# Designing a minibinder for a DUF5655 protein

The target is a DUF5655 domain-containing protein from Eubacteriales.

Target sequence: MSIEELMFFQGMPQMLPIYTTLLEQLTRRHPDITVKVSKTQISLRNRYVFAAVSLPWRKVKGWPTEYLLLTFGLSHHREHPRIVQAVEPYPNRWTHHVLLTHPNQVDQTILDWVEEAYQFALVK

Starting binder: ESFPFKLVRFLEKNVSLLAKKTGKSEKEIEDLINQVIIFITLNPFPIEVEFEDKEGVTDETIDAYIRKRNLKEVKKIIGVDLSGYDVDNN

Modelled complex:
Amino acid sequence: MSIEELMFFQGMPQMLPIYTTLLEQLTRRHPDITVKVSKTQISLRNRYVFAAVSLPWRKVKGWPTEYLLLTFGLSHHREHPRIVQAVEPYPNRWTHHVLLTHPNQVDQTILDWVEEAYQFALVK
Amino acid sequence: ESFPFKLVRFLEKNVSLLAKKTGKSEKEIEDLINQVIIFITLNPFPIEVEFEDKEGVTDETIDAYIRKRNLKEVKKIIGVDLSGYDVDNN
């Protein structure tokens, strides 16, 4: 865990355990994952960025006030109740968003989706 | 301050203008602005996965893309073309 990663969560430290749970599971399976911390997101990369996390920047009606936003890229549109939005900015490039509010939500469903995004980034 | 923040501020400050231009009530405009806020909140910046394998991408082209995408979504949801408005300085 880098200092930059810790500082990213300084405004909402209760979301850090969600991120550390996710990162530990992913790096255990794929030690080659690199992390880039920016002002607005933490990006997870193998050949390309396959997933990112970010924190809320404004209140949204009907949503939790505290969450970790997980974003991941696939070649196709995945529909699931946990996916709050998916967009296709370019043909065959689908960005999916999930709100995580507790570390126990980093479950096999989430890990399988992020694994799929990881594999897609290797071959795209 | 980035364009997505400026756009949200512009929309929130101009409910009456938007209602007048669209013929909708202010309540209807407020509900439509909330839909735009949801889109912008989820997509304030593209993740690098959207662009990394594309040629000619710079910070400037990403900024232009974000501006165009957000204004297109405003036109889609609210029905107003904001390209001629001074969104950055409202």

All structures and binding effects here are computed, and would need experiments to confirm them.

## Round 1: S to M at position 2, E to A at position 50

True or false: these changes would cost the binder some predicted binding.

Prediction: False; it gains greatly, and both changes carry forward. The binder's loop residue M2 only grazes target T40. In helix 2, A50 still rests on target P89 but lacks glutamate's hydrogen bond to T95. These contacts do not explain the gain.

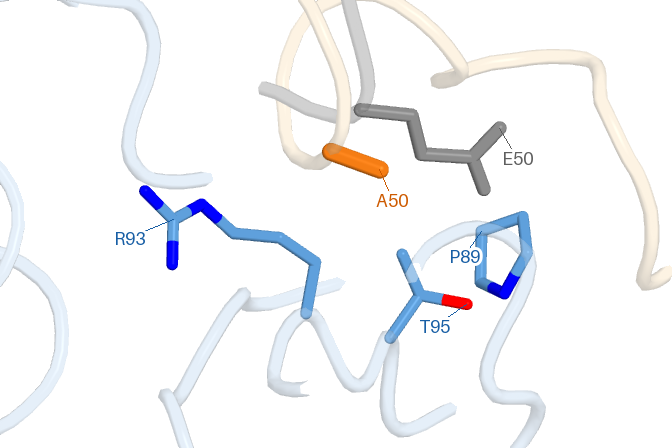
E to A at position 50, old side chain gray and new orange, with target P89, R93 and T95 in blue. Dashes in these pictures mark polar contacts in a single prediction; the text follows the consensus of the predictions, so the two can differ.

## Round 2: L to K at position 42, R to Q at position 69

Does this pair undermine the running best?

Prediction: Yes, severely, and it is dropped. In helix 2, K42 keeps target W63 but loses L69, Q85 and H97, suggesting that a charge suits this site poorly. Position 69, in helix 3, also loses target P89.

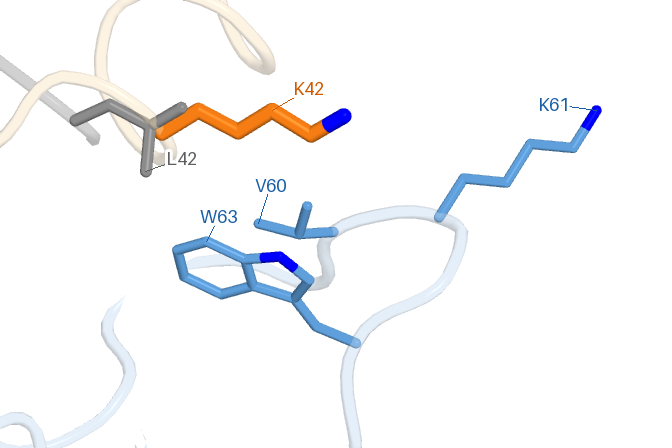
L to K at position 42, poses overlaid, with target V60, K61 and W63.

## Round 3: F to H at position 51

True or false: histidine here makes a weaker predicted binder.

Prediction: True, so phenylalanine stays. The new helix 2 ring keeps target Y90, hydrogen-bonds to its backbone and reaches P89. However, binder E48 loses its salt bridge to target K36, which may offset those additions.

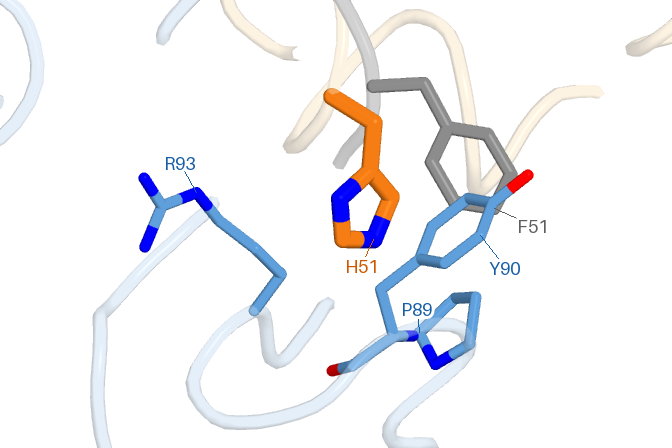
F to H at position 51, with target P89, Y90 and R93.

## Round 4: P to D at position 44

Should this count as a predicted gain-of-binding variant?

Prediction: Yes, the gain is large, and D44 is kept. Proline had no steady contact, whereas aspartate hydrogen-bonds to target T40. Proline also lacks the backbone NH that a helix uses, so simply removing it may help helix 2.

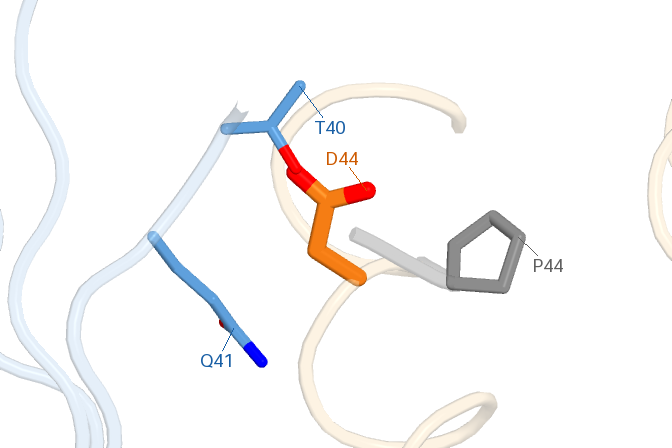
P to D at position 44, poses overlaid, with target T40 and Q41.

## Round 5: P to F at position 4, N to E at position 34, A to M at position 50

True or false: this trio would cost predicted binding.

Prediction: True, much is lost, and none is kept. F4 in helix 1 reaches target T40, E34 in helix 2 adds target V60, and M50 meets target P89. Binder M2 loses target T40, but the contacts offer no clear cause.

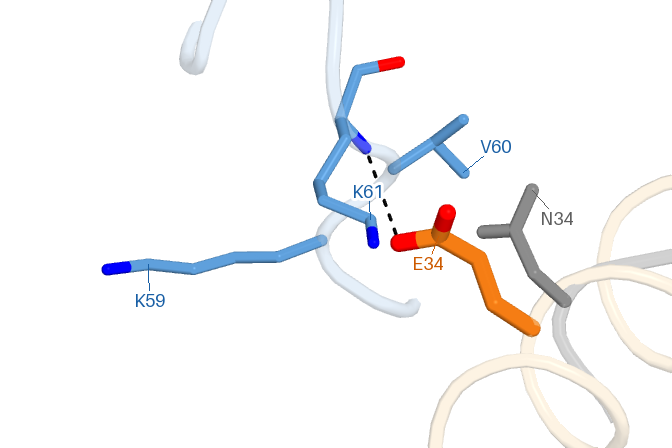
N to E at position 34, with target K59, V60 and K61.

## Round 6: P to M at position 4, V to E at position 49

Do these changes undermine what the running best does well?

Prediction: Yes, and both are set aside. M4 lies against target W57. In helix 2, E49 trades target Y90 for target V49, T95 and K124, while binder E48 loses its hydrogen bond to target S43. Adjacent acids may interfere with each other.

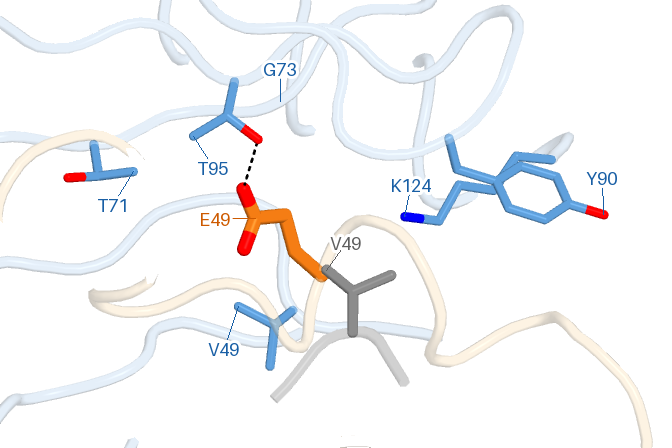
V to E at position 49, with target V49, Y90, T95 and K124.

## Round 7: I to Y at position 37

True or false: tyrosine here weakens predicted binding.

Prediction: True, sharply, so I37 stays. From helix 2, isoleucine touches both target W57 and R58, while tyrosine retains only R58. The bulky ring probably fits poorly against this target loop.

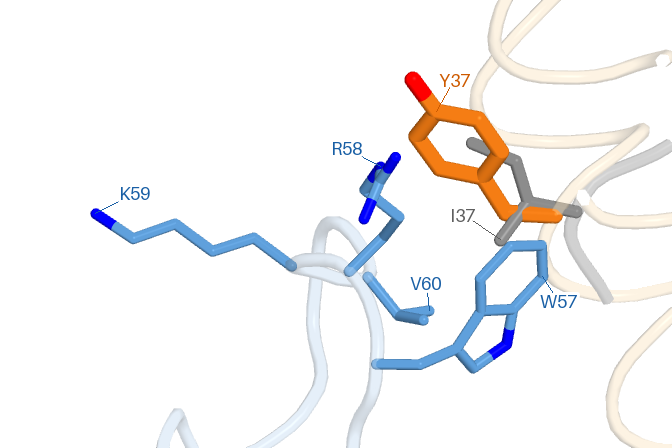
I to Y at position 37, with target W57, R58, K59 and V60.

## Round 8: D to E at position 31, N to D at position 34, E to K at position 52

Is this helix 2 variant expected to gain binding?

Prediction: No, it loses binding and is discarded. Positions 31 and 34 both release target K61. Position 52 gives up target R45, Y48, V49 and a salt bridge with K124, touching R93 instead. Either set of lost polar contacts could be responsible.

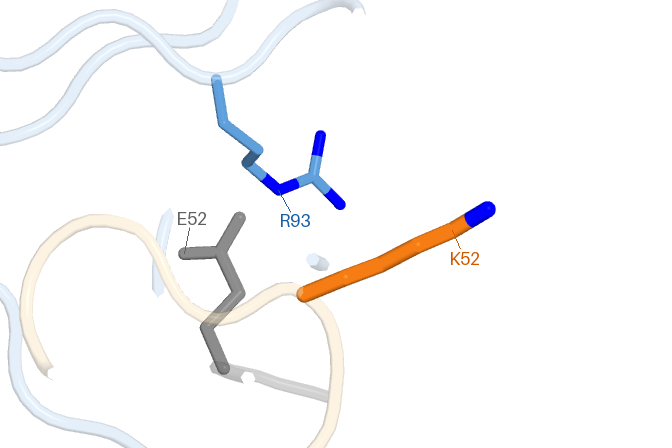
E to K at position 52, poses overlaid, with target R93.

## Round 9: L to A at position 42

True or false: alanine here would sacrifice predicted binding.

Prediction: True, a great deal, and L42 remains. Leucine sits against target Q85 and H97, whereas alanine merely brushes S54, L69, T71 and H97. This lone change suggests that the site needs a sizeable hydrophobic side chain.

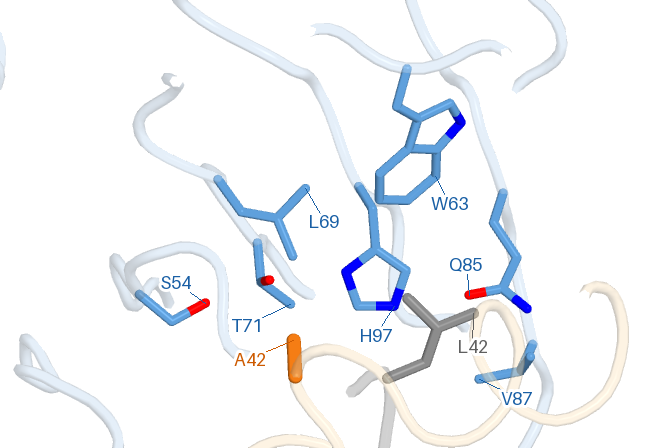
L to A at position 42, with target S54, L69, T71, Q85 and H97.

## Round 10: E to Q at position 12, N to W at position 34, I to W at position 38

Does this combination undermine the running best?

Prediction: Yes, badly, and it is rejected. Previously, E12 in helix 1 paired with target R58, while N34 and I38 in helix 2 met target K61 and V60. The variant cannot be placed reliably, so crowding by the tryptophans is only a guess.

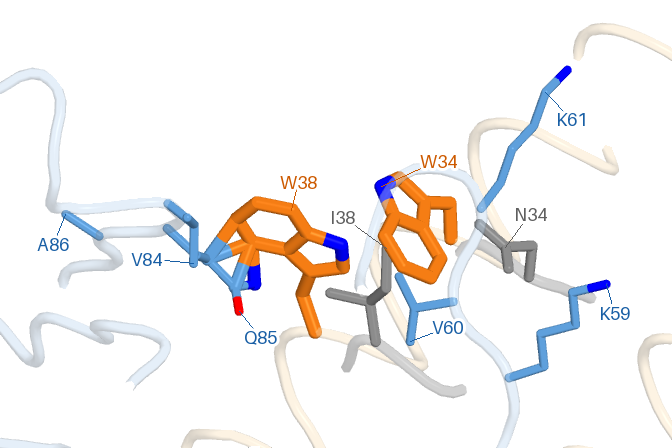
N to W at position 34 and I to W at position 38, with target V60, K61 and Q85.

## Round 11: F to E at position 5, N to E at position 34, T to E at position 61

True or false: these glutamates make a weaker predicted binder.

Prediction: False; binding barely shifts, and the running best stands. E5 in helix 1 still touches target W57, and E34 preserves the hydrogen bond to target K61's backbone. Binder position 61, in helix 3, has no steady contact either way.

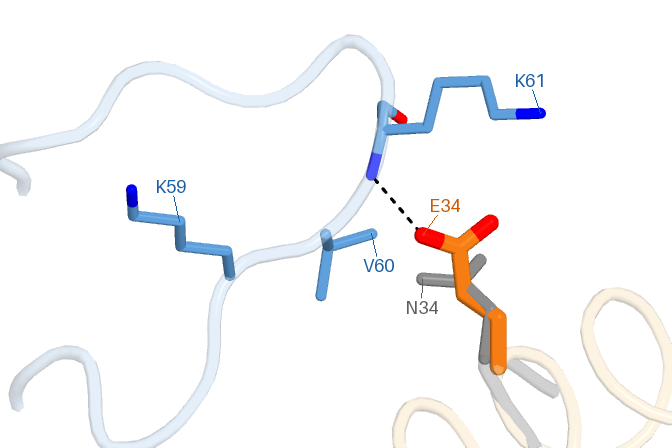
N to E at position 34, with target K59, V60 and K61.

## Round 12: D to T at position 44

Should this be considered a predicted gain in binding?

Prediction: No, it is neutral, and D44 stays. Threonine loses the hydrogen bond to target T40, while binder L42 regains target W63 and L69. The earlier gain here may therefore owe more to removing proline than to that bond.

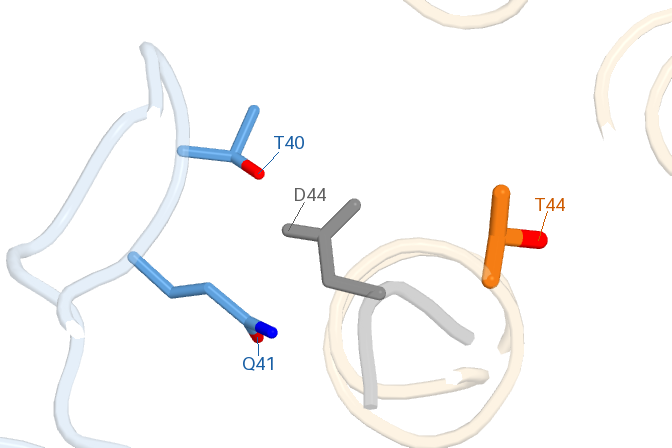
D to T at position 44, with target T40 and Q41.

## Round 13: P to M at position 4, P to N at position 46, R to K at position 69

True or false: these changes would cost some predicted binding.

Prediction: False; binding improves, and all three carry forward. M4 covers target T40 and W57, where proline only skimmed W57. N46 exchanges target Y90 for a hydrogen bond to T95, and K69 makes no steady contact. Removing prolines from helices 1 and 2 may help, though no change can be credited alone.

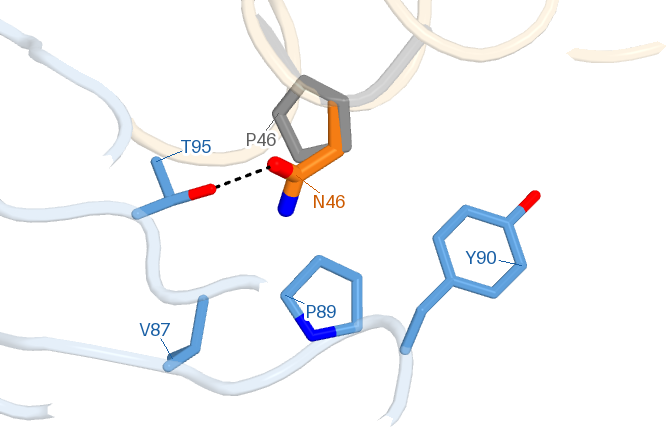
P to N at position 46, with target V87, P89, Y90 and T95.

## Round 14: E to Y at position 12, D to E at position 44, E to R at position 52

Does this trio undermine the running best?

Prediction: Yes, heavily, and it is dropped. E44 still hydrogen-bonds to target T40, but positions 12 and 52 lose their salt bridges to target R58 and K124. R52 also lies near target K36, where like charges probably repel.

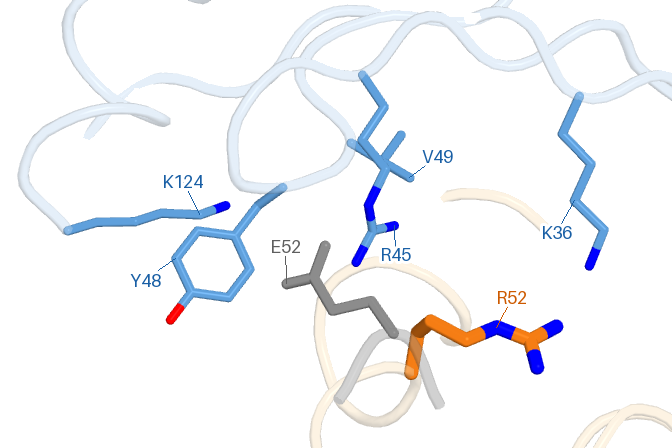
E to R at position 52, with target K36, Y48, V49 and K124.

## Round 15: I to V at position 37, D to N at position 44, F to N at position 45

True or false: this variant is expected to bind more weakly.

Prediction: True, and it is not kept. V37 preserves isoleucine's contacts, while N44 loses target T40. In helix 2, N45 swaps broad packing across target V49 to A52, T71 to G73 and T95 for a hydrogen bond to S54. Losing the ring is a plausible cause.

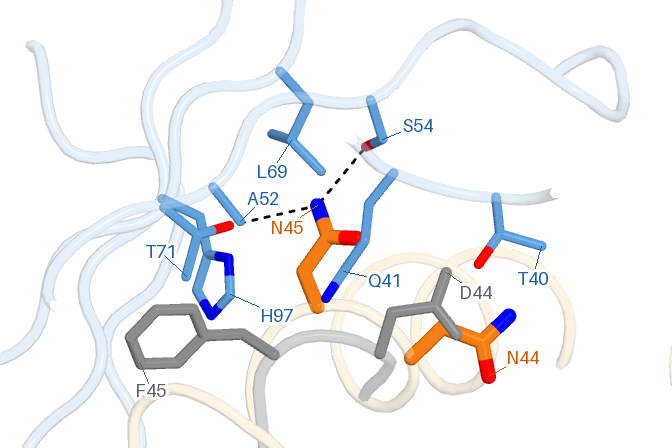
F to N at position 45 and D to N at position 44, with target T40, A52, S54 and T71.

## Round 16: I to P at position 38, L to V at position 42

Should this pair be expected to gain binding?

Prediction: No, the loss is large, and neither is adopted. V42 retains target H97 but loses W63, L69 and Q85. P38 still meets target V60 and W63, yet may distort helix 2.

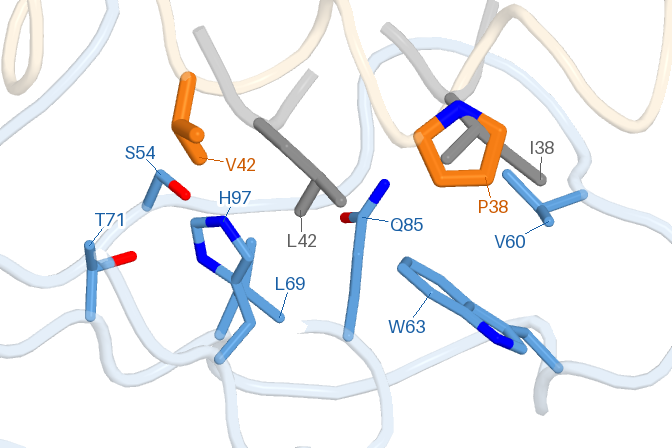
L to V at position 42 and I to P at position 38, with target V60, W63, L69, Q85 and H97.

## Round 17: E to Y at position 12, E to A at position 48

Does replacing these acids undermine the running best?

Prediction: Yes, greatly, so both glutamates stay. Y12 loses the salt bridge to target R58. In helix 2, A48 cannot hydrogen-bond to target Q41 and S43 or pair with R45 as glutamate did. The binder shifts, perhaps because these anchors are gone.

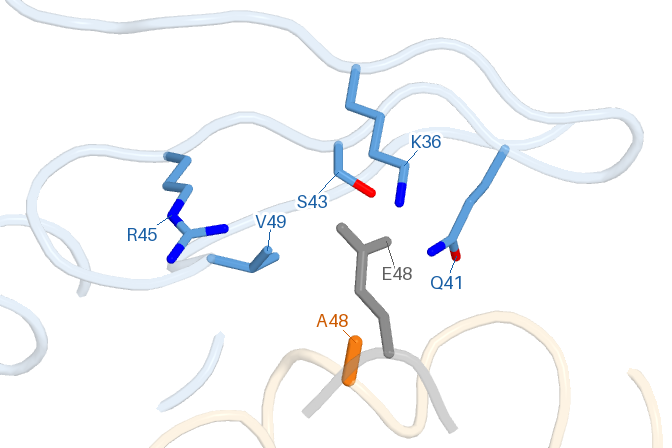
E to A at position 48, with target Q41, S43, R45 and V49.

## What this target wants from a binder

The best design comes from round 13 and includes the changes of rounds 1 and 4. Its modelled interface is confident, and its predicted binding far exceeds the start's.

Final binder: EMFMFKLVRFLEKNVSLLAKKTGKSEKEIEDLINQVIIFITLNDFNIEVAFEDKEGVTDETIDAYIRKKNLKEVKKIIGVDLSGYDVDNN

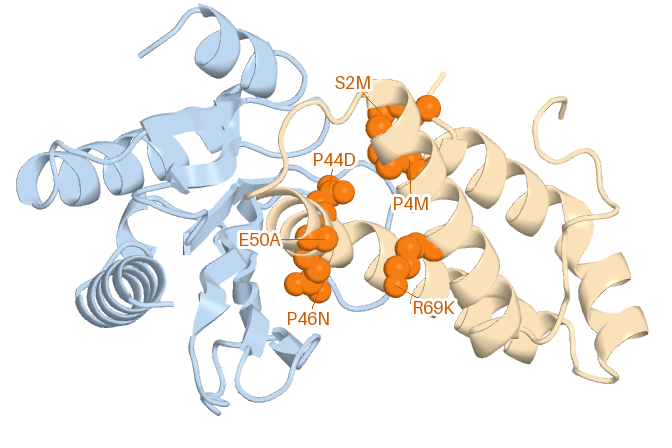
The final complex, target pale blue and binder pale orange, with changed side chains as orange spheres.

The predictions favor a hydrophobic core along helix 2: a compact aliphatic residue at position 37 against target W57 and R58, leucine at 42 against target W63, L69, Q85 and H97, and probably phenylalanine at 45 across the target's strands.

Around it, they favor acids facing the target's positive charges: binder E12, D31, E48 and E52 pair with target R58, K61, R45 and K124 respectively, although these were only changed in combinations. Position 44 accepts aspartate or threonine.

The predictions disfavor proline at 44 and perhaps elsewhere in helix 2, a bulky ring at 37, histidine at 51, a shortened or charged side chain at 42, and a positive charge at 52.